Biochemist: A phenylalanine on a loop next to a helix stands out at this site. The target is a DUF982 domain-containing protein from the Sinorhizobium/Ensifer group, and the binder is a nanobody, numbered sequentially rather than by an antibody scheme.

Target: MYEIPWSKPVNINMLDGRCRTVVGPLDAMHCLQSEWPVRDGAYYGCAIRACNAALKRRKRPEDARAAFIAALREAFLTVVPMQEEGHGPRPLE

Starting nanobody: QVQLVESGGGLVQAGGSLRLSCAASRRLSSSYASAWFRQAPGKEREFVAKISGSGDKTTYGDSVKGRFTISRDNAEYLVYLQMDSLKPEDTAVYYCAAVDLSPAGYTRIPEVYWGQGTQVTVSS

Predicted complex (target, then binder):
Amino acid sequence: MYEIPWSKPVNINMLDGRCRTVVGPLDAMHCLQSEWPVRDGAYYGCAIRACNAALKRRKRPEDARAAFIAALREAFLTVVPMQEEGHGPRPLE
Amino acid sequence: QVQLVESGGGLVQAGGSLRLSCAASRRLSSSYASAWFRQAPGKEREFVAKISGSGDKTTYGDSVKGRFTISRDNAEYLVYLQMDSLKPEDTAVYYCAAVDLSPAGYTRIPEVYWGQGTQVTVSS
């Protein structure tokens, strides 16, 4: 199964202090299944289903990205800005 | 926009009990999920317990299942963590967290709010 990169990756400040850059639905699926601190809730399940659907070409990869970000919120994880330069005062997505 | 303040930490002997409180500066309506995390020196921040906004769904980390209970008050300003059968391994700074899970528009991601933490020390 091959990655389908998002136009913009998602940078995550993981609870262990690592910055985890998630580049697409395949990478997101691995993150959700192996690195997630709280594996419950509606958004977690929705993200798993959305990423799988995107990999099977039944859903747009960018819609899976939105579902993945909602699961981040539910897991109490923070999206981190990718870069400091070349962006306005609010680089967050 | 939401300030969270933990209290109730302290020193307790192994086998003892302690109750932590998390006071919110605003009512945490039913769209908010609340949680406790902990961090021991030199270790990663660890999930402890989570409660849904309605209060009817709770989830626990494996290391605390059966010993800890998360709850909310009826006025929706306080989140509690009842800690029973405490072990030295439970020694950590405990952090309260909250996040609004209501549907968000495309224009922003709701913030996760964190407290400053309260120290729990379990002596043997």

How do they meet?

Structural biologist: Every structure and binding outcome here is predicted, not measured. That phenylalanine, the target's F76, lies against the binder's A35, F37, K50, A97, V99 and V112. From CDR3, L101 meets the target's Y43 and E74, and I109 its I69 and R73. In CDR2, K50 and T59 engage the target's D40.

Biochemist: With that as the reference, what would you expect A98I+L101Y to do to binding?

Structural biologist: Probably weaken it. In CDR3, A98 grazed the target's F76 and L101 sat against its Y43 and E74, but the variant has no reliable placement. Either larger side chain might crowd the interface.

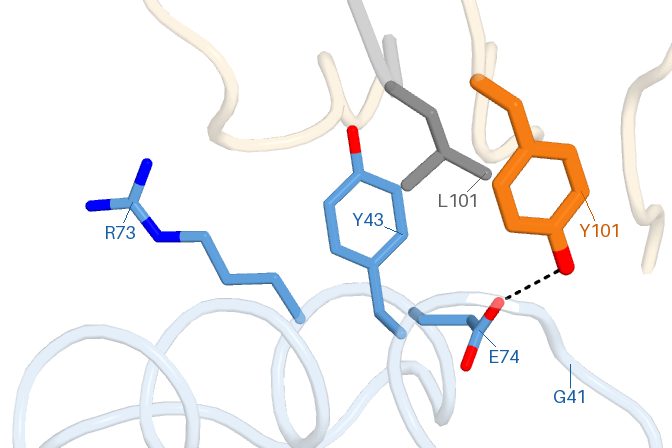
L101Y near the target's Y43, R73 and E74, with the old side chain gray, the new one orange and target residues blue. These views use one predicted model apiece and draw its polar contacts as dashes; the discussion ignores those that don't recur across predictions.

Biochemist: Is it true that A33P+V99F would leave binding unaffected?

Structural biologist: No, predicted binding drops sharply. A33 in CDR1 skimmed the target's F76 and V99 in CDR3 leaned on it; now no convincing complex emerges. Proline constrains the backbone and phenylalanine adds bulk, so either could be responsible.

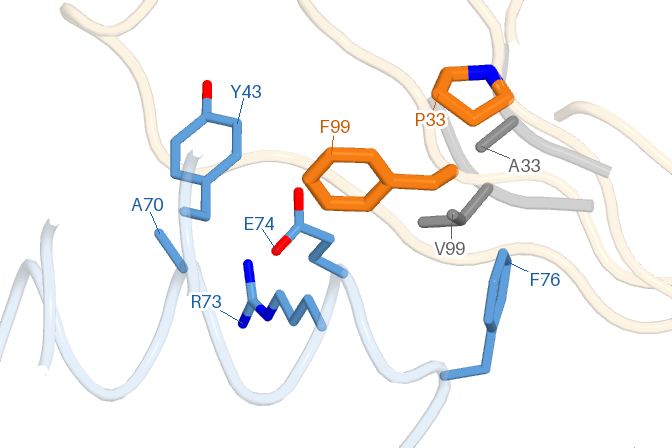
A33P+V99F with the target's Y43, R73, E74 and F76.

Biochemist: Is S34L+A97M a stronger binder than the reference?

Structural biologist: No, it is predicted to be equivalent. Position 34 in CDR1 still only brushes the target's F76, and M97 contacts that ring as alanine did. The binder shifts and its F37 reaches the target's T78, without evident benefit.

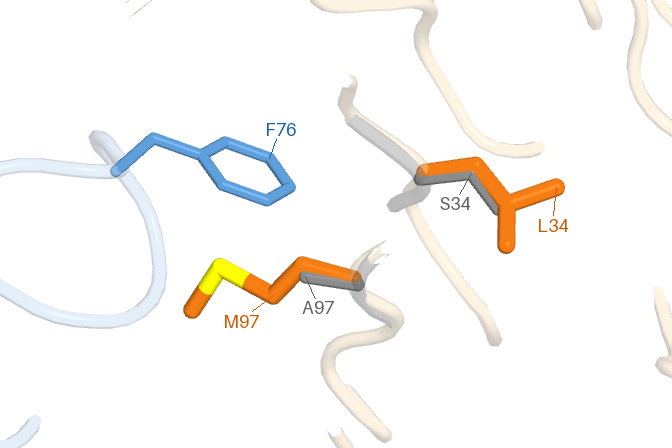
S34L+A97M beside the target's F76, with the old binder laid onto the new pose.

Biochemist: Does V99F alone help or hurt?

Structural biologist: It hurts badly in the prediction. Valine fitted against the target's F76, whereas phenylalanine leaves the binder without a dependable pose, presumably for lack of room. This change suffices to explain the earlier loss with A33P, whose own effect stays unknown.

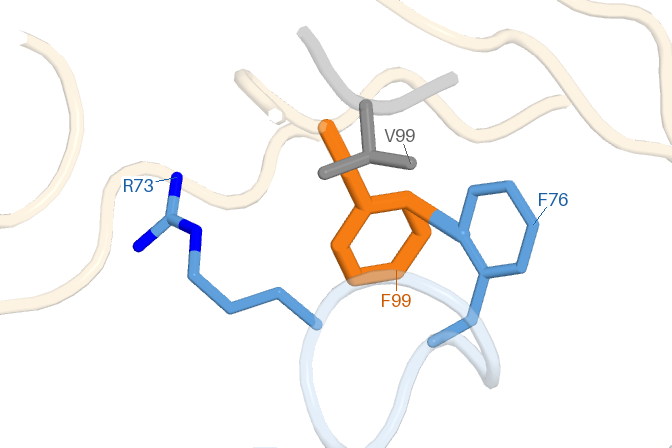
V99F beside the target's R73 and F76.

Biochemist: Tell me whether S34M+I109A affects binding.

Structural biologist: It doesn't appear to in the model. M34 remains marginal to the target's F76, and A109 gives up isoleucine's contacts with its I69 and R73. The binder resettles, perhaps compensating: its G105 backbone and Y106 engage R73, and K50 meets the target's V38.

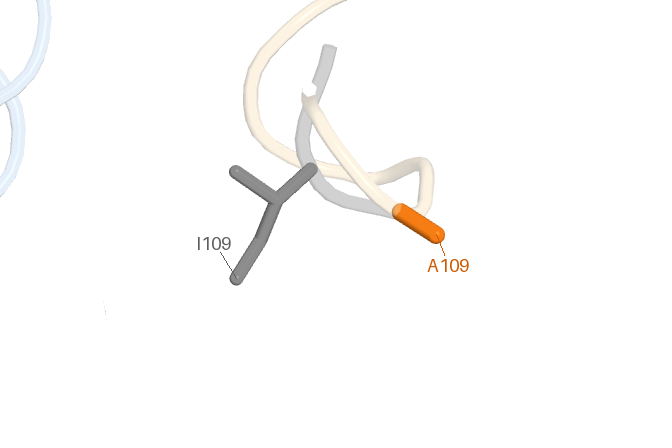
I109A, with the old binder laid onto the new pose and no target residue close enough to draw.

Biochemist: Is T107S+I109A a weaker or stronger partner?

Structural biologist: Apparently neither, as computed. A109 again loses its hold, while S107 in CDR3 comes just within reach of the target's R73. The pose moves, bringing the binder's K50 and W114 onto the target's V38 and L15. The isoleucine seems dispensable in both pairings.

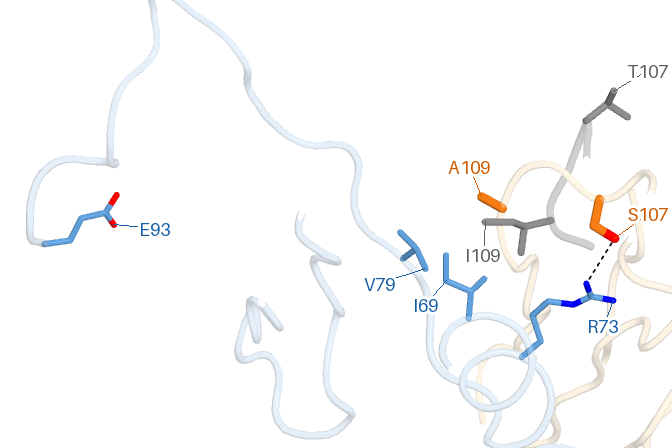
T107S+I109A with the target's I69, R73, V79 and E93.

Biochemist: What would you expect from A104P+V112Y?

Structural biologist: Probably stronger binding, so this design becomes the reference. Both changes are in CDR3. A104 had no lasting contact, but proline rests on the target's Y43. V112 met only the target's F76; tyrosine keeps that, lies along R73 and hydrogen-bonds to the backbone of R73 and L77. As the pose adjusts, the binder's A97 leaves F76 and F37 reaches the target's T78. Proline may steady the loop while tyrosine adds reach and polarity, but their contributions can't be separated.

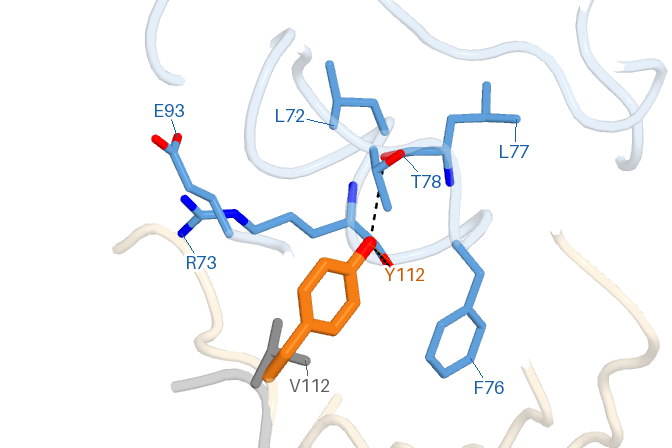
V112Y with the target's L72, R73, F76, L77 and T78, with the old binder laid onto the new pose.

Biochemist: Would A33S leave binding unaffected?

Structural biologist: No, modelled binding falls. The binder's A33 now sits against the target's F76, and serine does too, but a hydroxyl may suit that nonpolar ring less well. Despite new contacts elsewhere, Y112 loses its bond to the target's R73 backbone, and F37 leaves its T78.

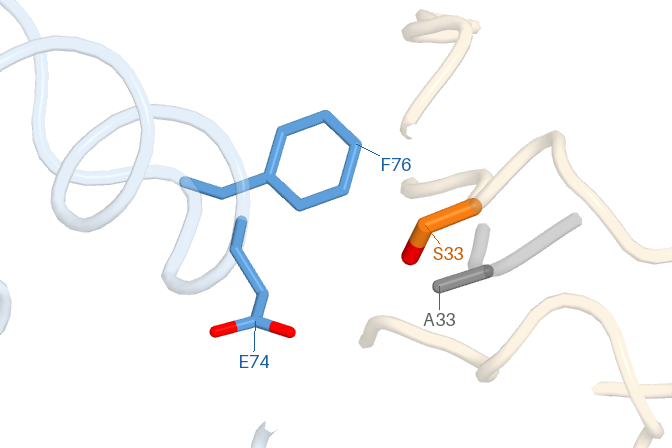
A33S beside the target's E74 and F76.

Biochemist: Does P103N bind more strongly than the reference?

Structural biologist: Yes, by prediction, and it is carried forward. This CDR3 proline made no stable contact. Asparagine's backbone hydrogen-bonds to the target's Y43, replacing a bond from the binder's S102. Proline has no backbone NH and restricts the chain, so removing it may let the loop settle. The binder's P110 also meets the target's R73, and Y112 bonds to its L72 backbone.

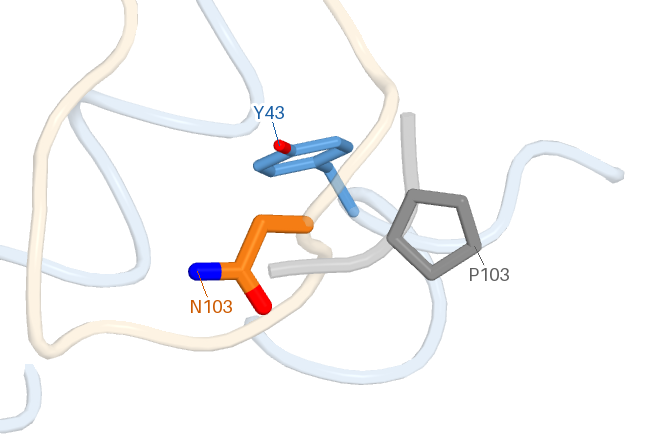
P103N beside the target's Y43.

Biochemist: Does G105M help or hurt?

Structural biologist: It is expected to hurt greatly. This CDR3 glycine lay lightly against the target's Y43, C46 and A70. Methionine finds no lasting contact, and those just gained by the binder's N103, P110 and Y112 disappear. The loop may need glycine's small size or backbone freedom.

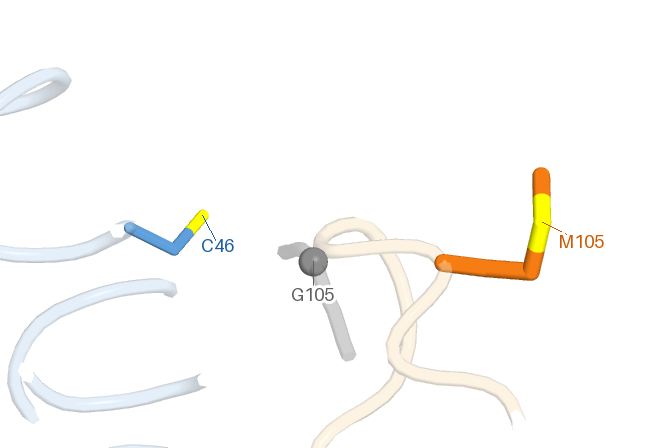
G105M near the target's C46.

Biochemist: Does T59W+E111I affect binding?

Structural biologist: It seems to: predicted binding weakens greatly. In the reference, T59 grazes the target's V38, and E111 in CDR3 forms a salt bridge with its R73. The variant cannot be placed with confidence. Losing the charge pair is a plausible cause, but so is tryptophan's bulk.

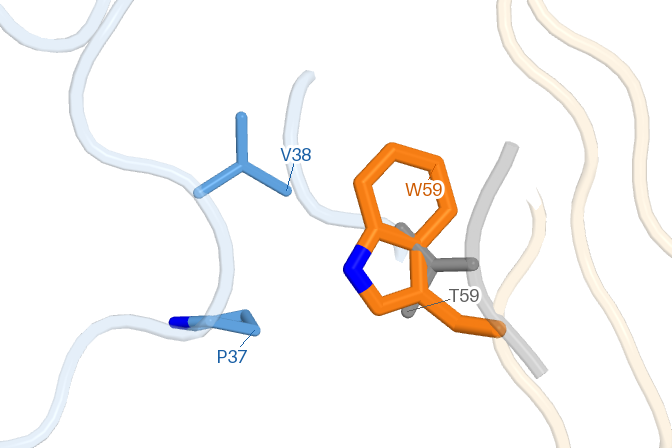
T59W near the target's P37 and V38.

Biochemist: Is K50H a weaker or stronger partner?

Structural biologist: Weaker, the model suggests. Histidine keeps lysine's contact with the target's F76 and adds V38, but the binder shifts. Its Y106 moves onto the helix carrying the target's Y43, while A33 leaves F76, P104 leaves the target's A42, and K57 loses a salt bridge to its D40. A rigid ring may fit less well than a flexible chain.

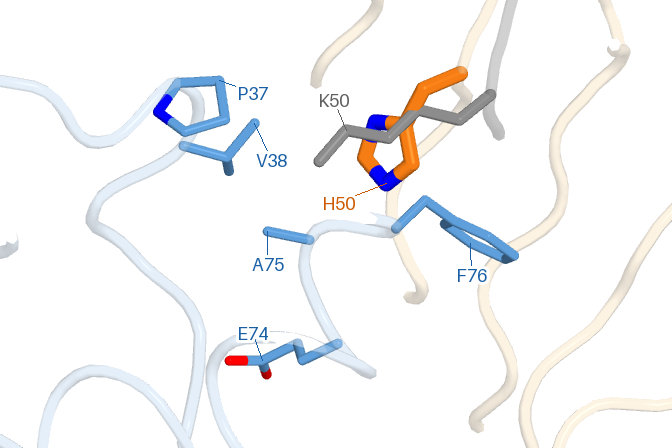
K50H with the target's V38, E74, A75 and F76.

Biochemist: What should K57V+P104M do?

Structural biologist: Probably weaken binding severely. Valine cannot replace the salt bridge from K57, in CDR2, to the target's D40, and methionine removes the proline ring that lay on its A42 and Y43. No trustworthy pose remains, and either change could be the cause.

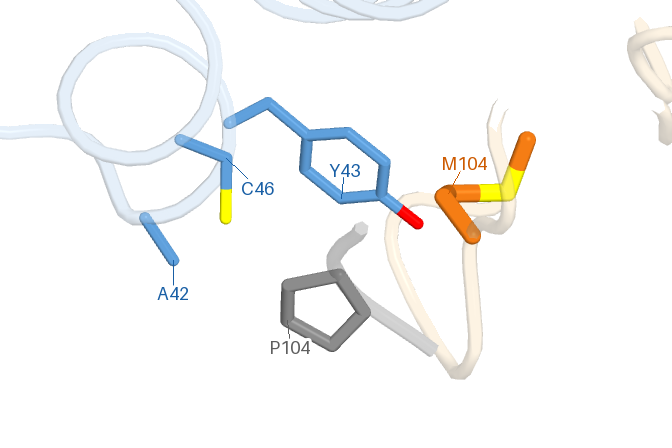
P104M with the target's A42, Y43 and C46, with the variant laid onto the earlier design's pose.

Biochemist: Is it true that Y106S would make no difference?

Structural biologist: No, predicted binding rises, making this the reference. The CDR3 tyrosine lay against the target's D63, A66 and A67, while serine makes no persistent contact. The binder's F37 regains the target's T78, and K57 sits less closely against its D40. These contacts don't readily explain the gain; perhaps the large ring hindered the loop's seating.

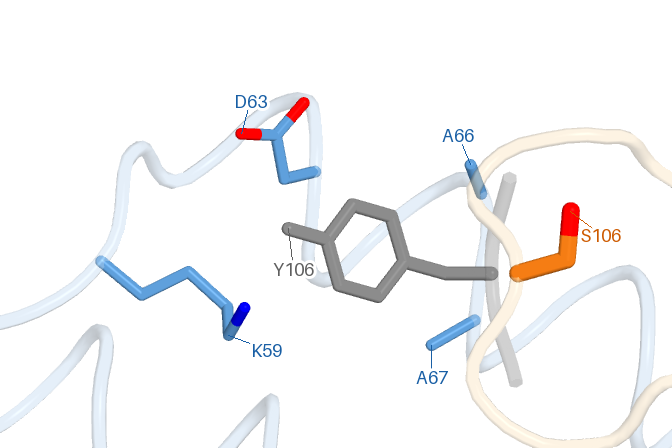
Y106S with the target's K59, D63, A66 and A67.

Biochemist: Is L101M a stronger binder than the reference?

Structural biologist: No, it is predicted to be far weaker. Methionine keeps leucine's contacts with the target's Y43 and E74 and adds R73, but the pose moves. The binder's N103 loses its bond to Y43, and P104 slides from the target's A42 toward A70. Leucine's shape seems to matter beyond its hydrophobicity.

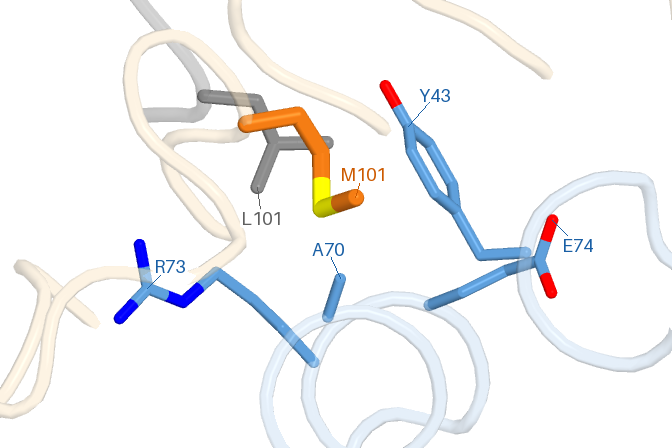
L101M with the target's Y43, A70, R73 and E74, with the old binder laid onto the new pose.

Biochemist: Does V99T+N103L help or hurt?

Structural biologist: It hurts considerably, as modelled. T99 still meets the target's F76, and L103 keeps the backbone bond to its Y43. However, the binder's E111 loses its salt bridge to the target's R73, and Y112's backbone partner switches from R73 to L77. A hydroxyl beside F76 may be unwelcome, though the leucine could equally be responsible.

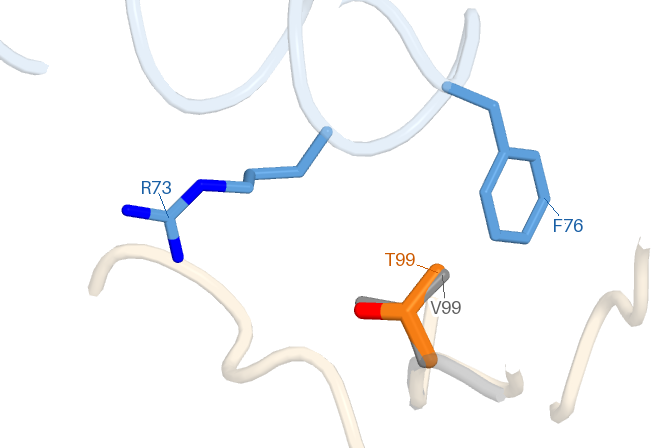
V99T beside the target's R73 and F76.

Biochemist: Tell me whether L101T affects binding.

Structural biologist: It seems to: computed binding weakens drastically, and no credible pose is found. Threonine is shorter and more polar, and probably cannot fill leucine's place against the target's Y43 and E74. Together with the methionine and tyrosine designs, this suggests a need for a close fit.

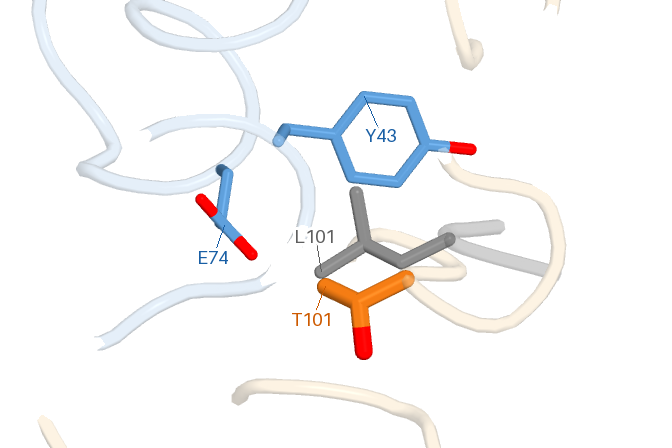
L101T beside the target's Y43 and E74.

Biochemist: Which design is best overall?

Structural biologist: The one carrying P103N+A104P+Y106S+V112Y. It is predicted to bind far better than the start, though its interface is modelled with only moderate confidence.

Final nanobody: QVQLVESGGGLVQAGGSLRLSCAASRRLSSSYASAWFRQAPGKEREFVAKISGSGDKTTYGDSVKGRFTISRDNAEYLVYLQMDSLKPEDTAVYYCAAVDLSNPGSTRIPEYYWGQGTQVTVSS

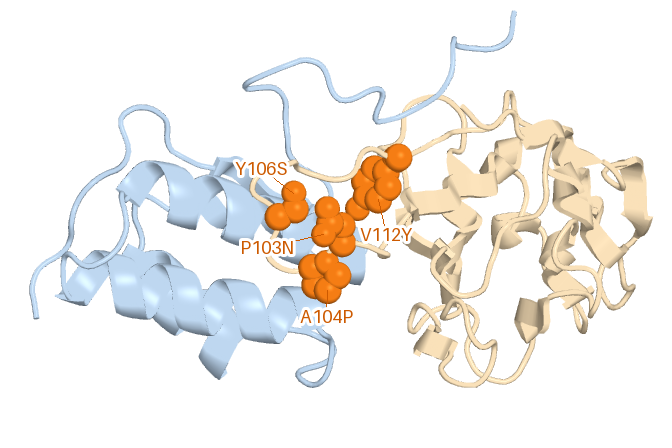
The whole final complex, with the target pale blue, the binder pale orange and side chains that differ from the start as orange spheres.

Biochemist: What does this target want from a binder?

Structural biologist: The predictions favor a snug, largely nonpolar pocket around the target's F76, built from the binder's A33, A35, F37, V99, Y112 and the long chain of K50. At the target's Y43, they favor leucine at binder position 101, a backbone hydrogen bond from 103, and proline at 104, followed by glycine and a small residue at 106. The target's R73 takes a salt bridge from the binder's E111 and a backbone hydrogen bond from Y112, while the target's D40 pairs with the binder's K57. Support for positions 57, 104, 111 and 112 comes only from paired changes.

On the binder, the predictions argue against bulk at 99 or 105, a hydroxyl at 33, histidine at 50, and replacing L101 with something longer or more polar. Extra contacts alone are a poor guide: the favored designs keep CDR3 seated against the target's Y43 and R73 while F76 stays enclosed.